Mutating an antibody Fv against protein FraH

The target was protein FraH from Cyanophyceae, possibly a single domain of it: MEMPQGLEIIHIGKPNEQIPPDLDVSGLPDADVVSRIHADIRNEAGIFYIEDVGSSNGTYINYNALSPGNRHRLRPGDRISLGKGDLVTFIFQLS

The starting antibody Fv, with each chain numbered sequentially: VH: EVKLLESGPGLVAPSESLSITCTISGFPIAKLAVSWIRQPPGKGLEWLGVIWTDGDTDFNSLFKSRLSITRDNSKSQVFLEMDSLQTDDTAMYYCAKQYYAGILDYWGQGTSVTVSS VL: EIVMTQSPKFMSTSIGDRVNITCKATQNVYRYVTWYQQKPGQSPQALIFLAALRHTGVPARFTGSGSGTDFTLTINNVKSEDLADYFCLQSASSSETFGSGTKLEIK

Predicted complex (target, then binder):
């Protein structure tokens, strides 16, 4: 059995001096609900997880709030919302 | 006012198994990821593993073959089991609550385990 | 396994001093480093998370810096209550690892 090697972390949020985002949502309508340091996607050996890293308005996966300190294993088609109300939403996909 | 309390056997003979219970109050356990950490006397901290809210686990690779972590949400309890104890497994054992970004923000007071014949 | 090499192992300092404690990772851990303080007889408490963000209630004299493989905890204006052991923890990998620890004594 062969497993991918590596660890990659993608920061989601808005520009700031401490933890600049890799996925910058500041140009989107309703980005005000998104924290500057909002969520991270971790790729560990081909397995993707998302975690909330201290957002003010929460992170929602398929309309369910992601609990602080927990993670969610992402699958293609998962709906990721930054803040309540489906205002800033992404669909996770693998190419 | 989250509180975590470890309860363990105190003394264990070499080659036997360890079982420690972490009892959580003041927060819904179904929403918590819980980690286990130990500290041998006079030494540093060793991260052992975590149990996530869905029951999935990750372990320190050095201990993985000997560890099991389970949870019982109806009792507000998380359990650590470790097999094949040796004297160098003597330590203070802690459970801790995870928070954003993997912070361990609330720790139990620890329970002392001595492995001795 | 990601090894966190922490230095110094032991440091003796005076009230009012500035102290730097370092951790070096064997591979990129991004910003997933948390610093913990353990006072004598107590459980550890979080100081700094994501390498540089202060946990709630932590005095501003504690600062963190670094990313990737090299991380520093700085204690400015050391006070008598800072007598403790300090540990870094990497949580970038699913197998998390603590640094070996730094004992800080106050003269």
């Amino acid at each position: 059995m062969e497993m991918p090697q590596g660890l990659e972390i993608i920061h989601i949020g808005k520009p700031n001096e401490q933890i600049p985002p890799d996925l910058d949502v500041s140009g989107l309508p309703d980005a005000d609900v998104v924290s500057r340091i909002h969520a991270d996607i971790r790729n560990e050996a081909g397995i993707f997880y998302i975690e909330d890293v201290g957002s003010s308005n929460g992170t929602y996966i398929n309309y369910n709030a992601l609990s602080p300190g927990n993670r969610h294993r992402l699958r293609p088609g998962d709906r990721i919302s930054l803040g309540k109300g489906d205002l800033v939403t992404f669909i996770f996909q693998l190419s | 006012e989250v509180k975590l309390l470890e309860s363990g056997p105190g003394l264990v003979a070499p080659s036997e198994s360890l079982s420690i219970t972490c009892t959580i109050s003041g927060f819904p356990i179904a929403k918590l990821a819980v980690s286990w950490i130990r500290q041998p006397p006079g030494k540093g901290l060793e991260w052992l593993g975590v149990i996530w809210t869905d029951g999935d686990t990750d372990f320190n690779s050095l201990f993985k073959s000997r560890l099991s972590i389970t949870r019982d949400n109806s009792k507000s309890q998380v359990f650590l089991e470790m097999d094949s104890l040796q004297t160098d497994d003597t330590a203070m054992y802690y459970c801790a609550k995870q928070y954003y970004a993997g912070i361990l923000d609330y720790w139990g007071q620890g329970t002392s385990v001595t492995v001795s014949s | 396994e990601i090894v966190m090499t922490q230095s110094p192992k032991f440091m003796s300092t005076s009230i009012g001093d500035r102290v730097n404690i370092t951790c070096k990772a064997t591979q990129n851990v991004y910003r997933y480093v948390t610093w913990y303080q353990q006072k004598p007889g107590q459980s550890p408490q979080a100081l700094i998370f994501l390498a540089a963000l202060r946990h709630t209630g932590v005095p501003a004299r504690f600062t963190g810096s670094g990313s990737g493989t090299d991380f520093t905890l700085t204690i400015n204006n050391v006070k008598s209550e800072d007598l403790a052991d300090y540990f870094c923890l990497q949580s970038a990998s699913s197998s998390e690892t603590f640094g070996s620890g730094t004992k800080l004594e106050i003269k």

All structures and binding effects described here were computed, and none was tested by experiment.

The first mutant was light Y30P, and my read was a probable large loss in affinity. In CDR-L1, the tyrosine had lain against target L7, E8 and I9 and hydrogen-bonded to the backbone of L7. The mutant could not be placed reliably on the target, so its contacts were unknown. Proline lacks both the aromatic ring and the hydroxyl, and it restricts the backbone, any of which could have loosened the hold on this strand. The starting design remained the parent.

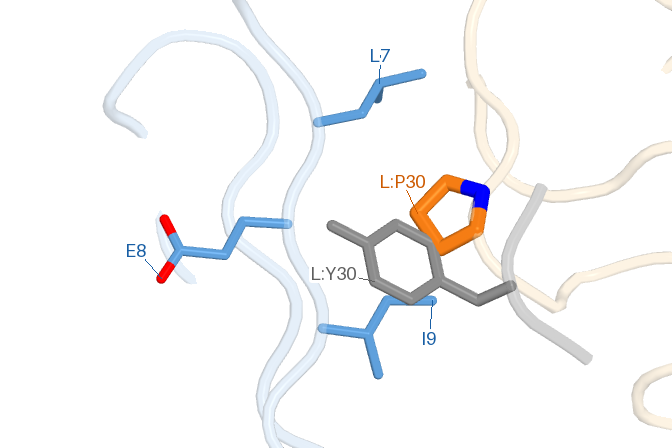
Light Y30P beside target L7, E8 and I9, with the old side chain in gray, the new one in orange and target residues in blue. The close-ups each come from a single predicted structure, whose polar contacts are dashed; the text goes by what most predictions agree on, which may be fewer bonds.

Heavy Y99Q + light R31K was evaluated for its effect on binding, and the prediction was unfavorable. Heavy Y99 in CDR-H3 had rested on target P68, whereas glutamine only grazed P68 and G69. In CDR-L1, lysine kept the arginine's contact with target I19 but left H11, hydrogen-bonding to the backbone of Q18 instead. Aromatic rings pack well on proline, so losing the tyrosine was a plausible cost, though the lost H11 contact could also have mattered. Neither mutation was kept.

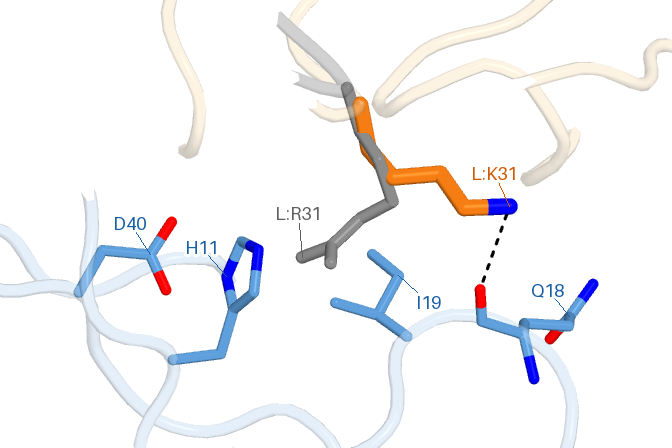
Light R31K with target H11, Q18, I19 and D40.

In silico, light S91D was expected to lower affinity sharply. This CDR-L3 serine had hydrogen-bonded to target R42 through its backbone, and the mutant gave no trustworthy bound structure. An aspartate near an arginine might have looked attractive, but a backbone bond does not mean that the side chain points at the same partner. Perhaps the new charge had no room or was poorly solvated. The serine stayed.

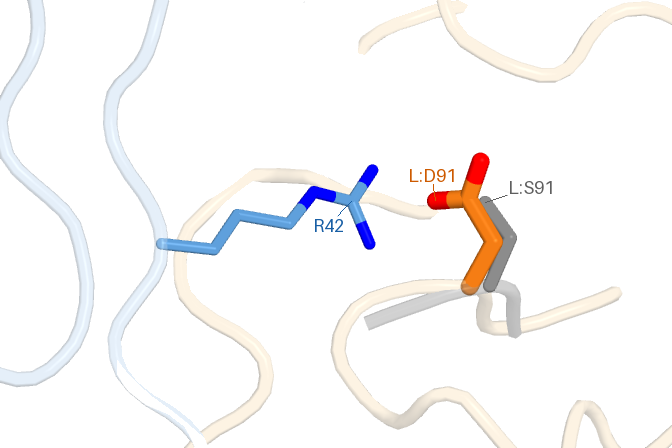
Light S91D with target R42.

For binding to the target, light Y30K + light L50Y was predicted to be very harmful. In the parent, light Y30 covered the target strand from L7 to I9, and light L50 in CDR-L2 touched target I19. With no dependable model of the mutant complex, the damage could not be traced to either site. It was, however, another poor result on removing the tyrosine at light 30, consistent with a need for that ring. The pair was discarded.

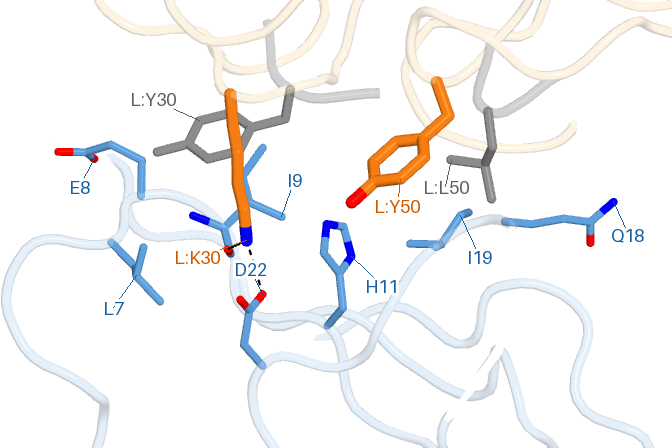
Light Y30K + light L50Y with target residues including L7, E8, I9 and I19.

One would have expected the light S93N mutant to bind about as tightly as the parent. The CDR-L3 serine had hydrogen-bonded to target E44, while asparagine made only glancing contact with L7, R42 and E44. That bond seemed dispensable, possibly because the neighboring light S94 also held E44 through both backbone and side chain. The parent was unchanged.

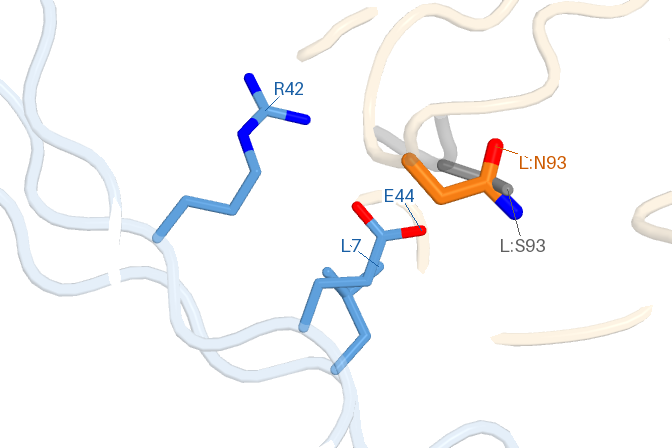
Light S93N with target L7, R42 and E44.

The binding outlook for heavy W52F + heavy Y99L was likely negative. In CDR-H2, phenylalanine lay against target N70 and R71 as tryptophan had. Leucine gave up the tyrosine's packing on target P68 and formed a backbone-to-backbone hydrogen bond with G69. Elsewhere, the backbone of heavy K31 gained a bond to target N70, but heavy A101 lost target V53, and light Y32 lost both its bond and its packing with target E51. Both mutants lacking heavy Y99 had now fared worse, which cast suspicion on that change without isolating it. Neither mutation was carried forward.

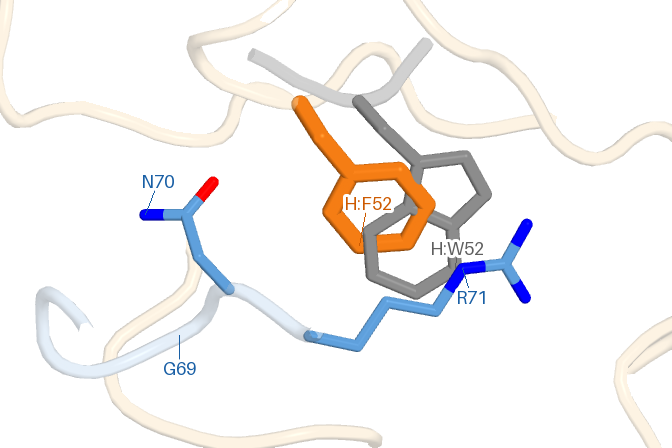
Heavy W52F with target G69, N70 and R71.

My read on heavy T53A + light R31Y was a probable gain in affinity. The CDR-H2 threonine had packed against target N70 and hydrogen-bonded to it. Alanine bonded to N70 through its backbone instead, and the backbone of heavy K31 did so too. At light 31, tyrosine kept the packing on target H11 and I19 without the arginine's hydrogen bond, while light Y30 lost its packing on target L7. A smaller residue may have let the heavy loops settle around N70, and a ring may have suited the histidine and isoleucine surface, but the two effects could not be separated. This mutant became the parent.

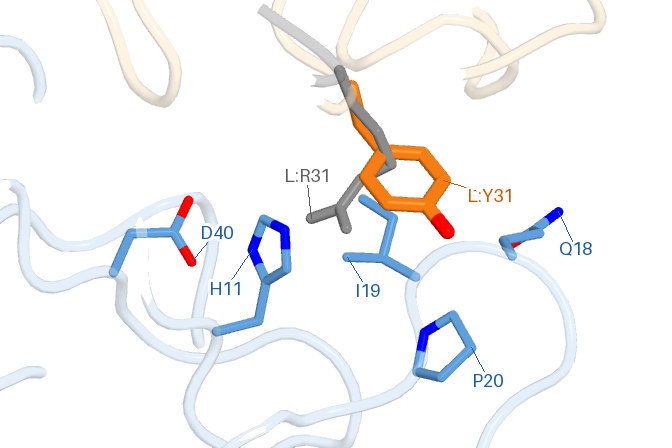
Light R31Y with target H11, Q18, I19, P20 and D40.

Heavy A33M + light Y31R was assessed next, and the computed call on binding was strongly unfavorable. Heavy A33 in CDR-H1 had just brushed target G69 and N70, and light Y31 had covered target H11 and I19. No reliable placement emerged for the mutant. Since arginine at light 31 had been compatible with the starting complex, the likelier trouble was a long methionine crowding a space that suited alanine. The parent was retained.

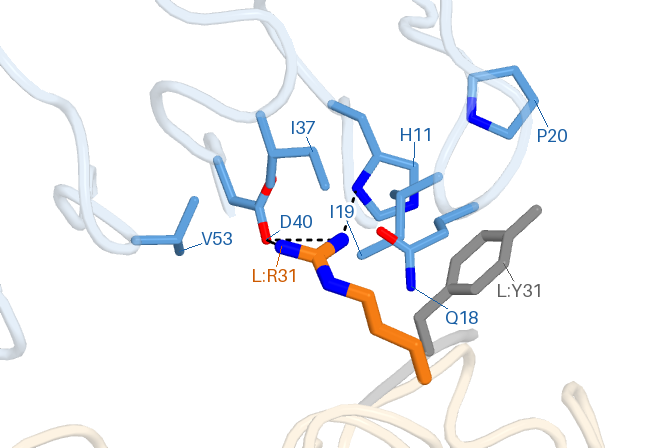
Light Y31R with target residues including H11, Q18, I19 and P20.

In silico, light Y31R + light E96R left affinity essentially unaltered. Arginine at light 31 touched target I19 but no longer H11, and light 96 in CDR-L3 had no lasting target contact with either charge. Unless the two mutations offset each other, light 31 tolerated both arginine and tyrosine. This strengthened the case against heavy A33M and cautioned against crediting the earlier gain to light R31Y alone. Neither change was adopted.

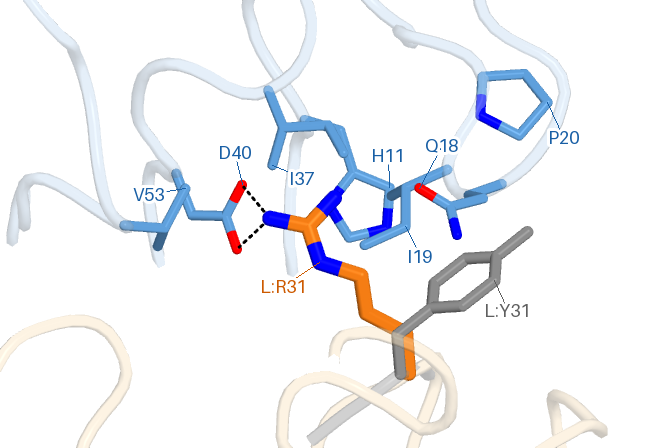
Light Y31R with target residues including H11, I19, I37 and D40.

For binding to the target, light Y32R was predicted to be beneficial. This CDR-L1 tyrosine had packed against target I9, D40 and E51 and hydrogen-bonded to both acids. Arginine kept the I9 contact and formed salt bridges with D40 and E51, while light L50 gained contact with target V53. Its broad, positively charged tip suited the pair of carboxylates, and that apparently outweighed the nearby like charge of target R42. As the only mutation, it could be credited with the gain, and it entered the parent.

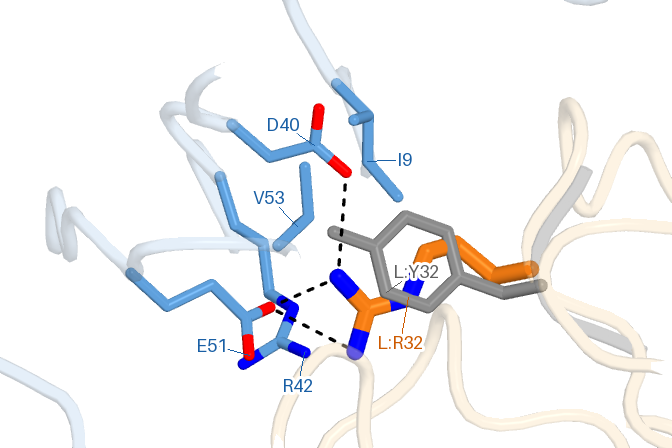
Light Y32R with target I9, D40, R42, E51 and V53.

One would have expected heavy W52F + heavy G102S to bind more tightly than this parent. Phenylalanine retained the packing on target R71 and gave up that on N70. In CDR-H3, serine skimmed target E51 much as glycine had. These contacts did not explain the improvement, and neither mutation was tried alone. Heavy W52F had earlier been part of a losing pair on a different parent, a reminder that a pair's result need not apply to each member. Both mutations were carried forward.

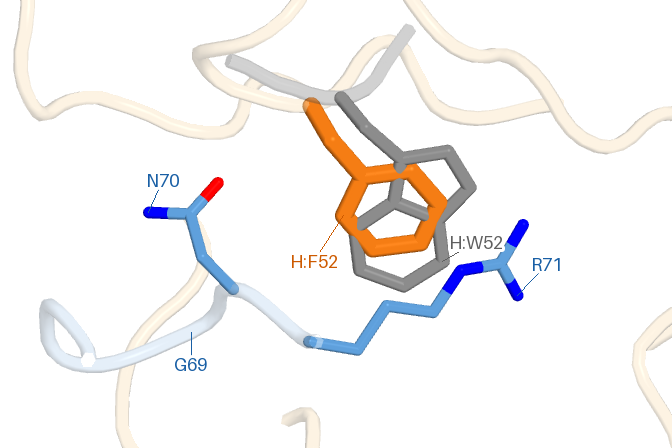
Heavy W52F beside target G69, N70 and R71.

For heavy I103G + light A52V, the binding outlook was likely neutral. Heavy 103 in CDR-H3 made no persistent target contact before or after. In CDR-L2, valine replaced the alanine's backbone hydrogen bond to target Q18 with packing on Q18 and I19. Meanwhile, heavy Y99 lost target P68, heavy A101 lost target V53, and light S93 lost its bond to target E44. The new packing may have compensated, or those contacts may have been worth little, which tempered the earlier argument for a ring on P68. The parent stood.

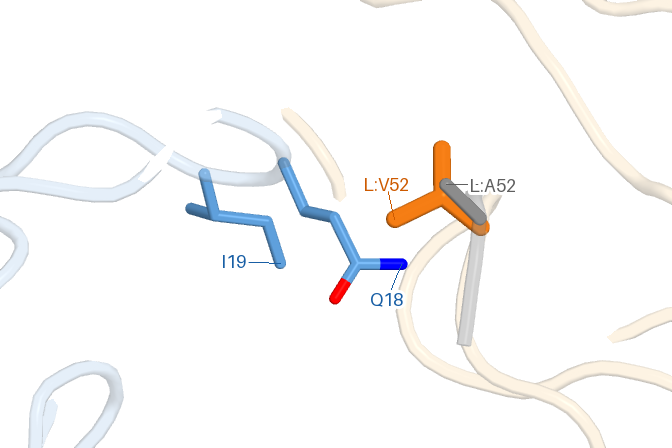
Light A52V with target Q18 and I19.

My read on heavy S102Y + light A52N was that it probably made no real difference to affinity. Tyrosine reached target E51 and G69, where serine had hardly made contact. Asparagine packed against target Q18 and bonded to its backbone, replacing the bond from the alanine's own backbone. Heavy Y99 also gained a backbone-to-backbone bond with target G69. The added contacts brought no predicted benefit, perhaps because burying polar groups cost as much as it returned. The pair was not kept.

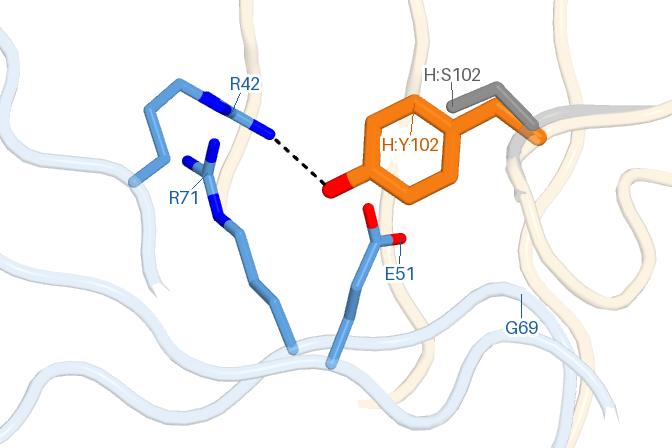
Heavy S102Y with target R42, E51, G69 and R71.

Heavy K31E + heavy A53S was evaluated for binding, and the predicted effect was neutral. Both positions kept their backbone hydrogen bonds to target N70, and serine added one from its hydroxyl. The charge reversal in CDR-H1 was plausibly tolerated because heavy 31 engaged the target through its main chain. The serine's extra bond may merely have replaced one to water. The parent again stayed as it was.

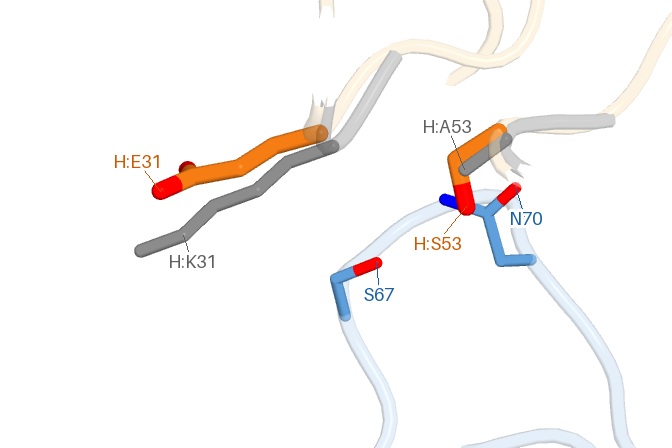
Heavy K31E + heavy A53S with target S67 and N70.

In silico, heavy Y100Q + light R32L was expected to lower affinity greatly. The CDR-H3 tyrosine had spread over target D52, V53, G54 and P68. Glutamine still touched the last three and hydrogen-bonded to D52. Leucine at light 32 kept target I9 but could not form the salt bridges to D40 and E51. Light L50 also lost target V53, and light L53 lost target I37. Leaving the acids beside a nonpolar side chain was a likely cause, although the missing ring at heavy 100 may have contributed. Both mutations were rejected.

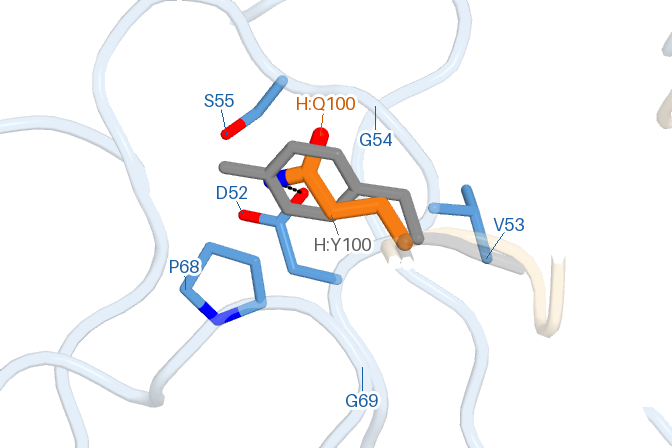
Heavy Y100Q with target residues including D52, V53, G54 and P68.

For binding to the target, heavy A33L + light A92F was modeled as very harmful. Each alanine had made only faint contact. Leucine now pressed on target G69 and N70, and heavy K31 lost its backbone bond to N70. Phenylalanine in CDR-L3 packed against target E8 and made a backbone bond to R42, while the hydrogen bond of light Y30 shifted from the backbone of target L7 to that of E8. The larger side chains seemed to displace their neighbors. This echoed the result with methionine at heavy 33, though neither enlargement was tested alone. Both alanines stayed.

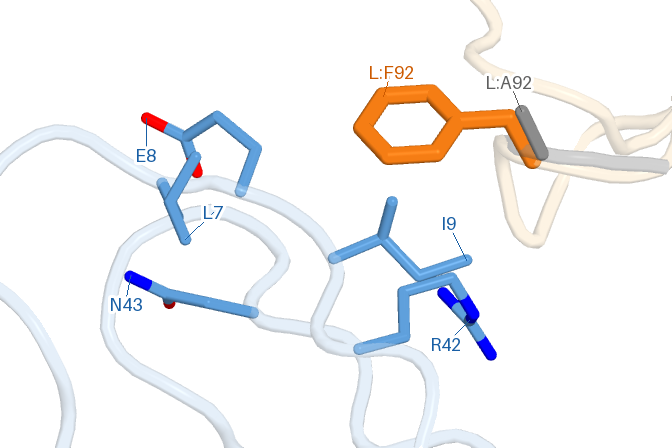
Light A92F with target L7, E8, I9, R42 and N43.

One would have expected light H55N to bind about as tightly as the parent. Neither histidine nor asparagine at this CDR-L2 position held a stable contact with the target, so there was presumably little to gain or lose. The mutation was not retained.

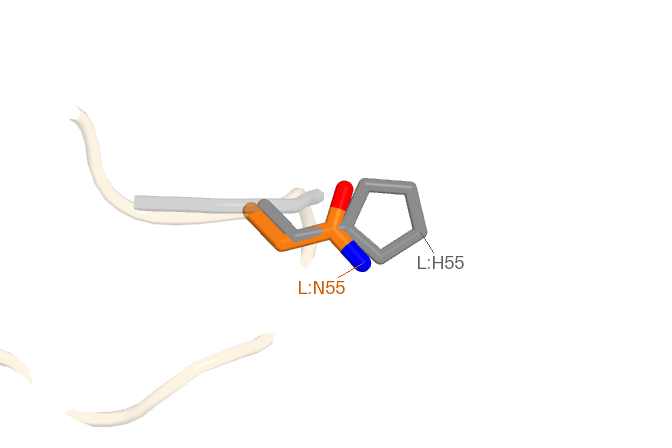
Light H55N, with no target residue near enough to be drawn.

The best design overall carried heavy W52F + heavy T53A + heavy G102S + light R31Y + light Y32R. It was predicted to bind far better than the starting antibody, and its interface was modeled with confidence.

Its sequence was: VH: EVKLLESGPGLVAPSESLSITCTISGFPIAKLAVSWIRQPPGKGLEWLGVIFADGDTDFNSLFKSRLSITRDNSKSQVFLEMDSLQTDDTAMYYCAKQYYASILDYWGQGTSVTVSS VL: EIVMTQSPKFMSTSIGDRVNITCKATQNVYYRVTWYQQKPGQSPQALIFLAALRHTGVPARFTGSGSGTDFTLTINNVKSEDLADYFCLQSASSSETFGSGTKLEIK

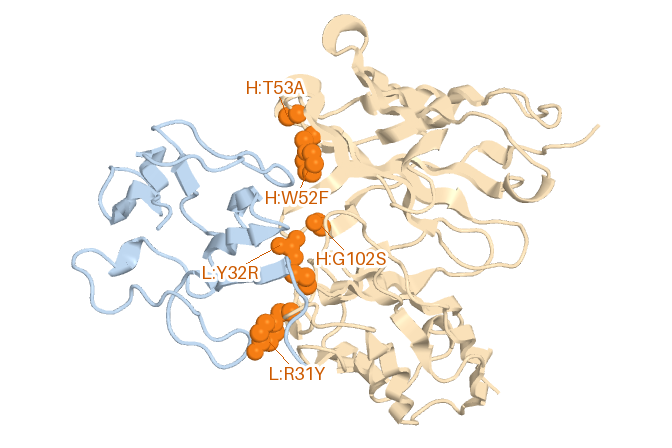
The whole final complex, with the target in pale blue, the binder in pale orange and the side chains that differ from the start as orange spheres.

Taken together, the predictions most clearly favored arginine at light 32, where it bridged target D40 and E51 while resting on I9. They also favored keeping tyrosine at light 30, along the target strand from L7 to I9. Light 31 appeared to accept tyrosine or arginine against target I19. Leucines at light 50 and 53 covered target Q18, I19, I37 and V53 between them, and serines at light 93 and 94 bonded to target E44, although light S93 was replaceable by asparagine.

On the heavy chain, the favored design kept tyrosines at 99 and 100 over target P68 and the stretch from D52 to G54, with the evidence coming only from paired mutations. It met target R71 with an aromatic ring at heavy 52 and salt bridges from heavy D56 and D58, two residues that were never varied. Target N70 was held by the backbones of heavy 31 and 53, with a small alanine or serine at 53.

The predictions argued against proline at light 30 and aspartate at light 91. Less directly, they disfavored lysine at light 30, a nonpolar residue at light 32, and bulky side chains at heavy 33 or light 92. They favored matching the target's charges and keeping side chains small where space seemed tight, since extra contacts alone did not reliably improve predicted binding.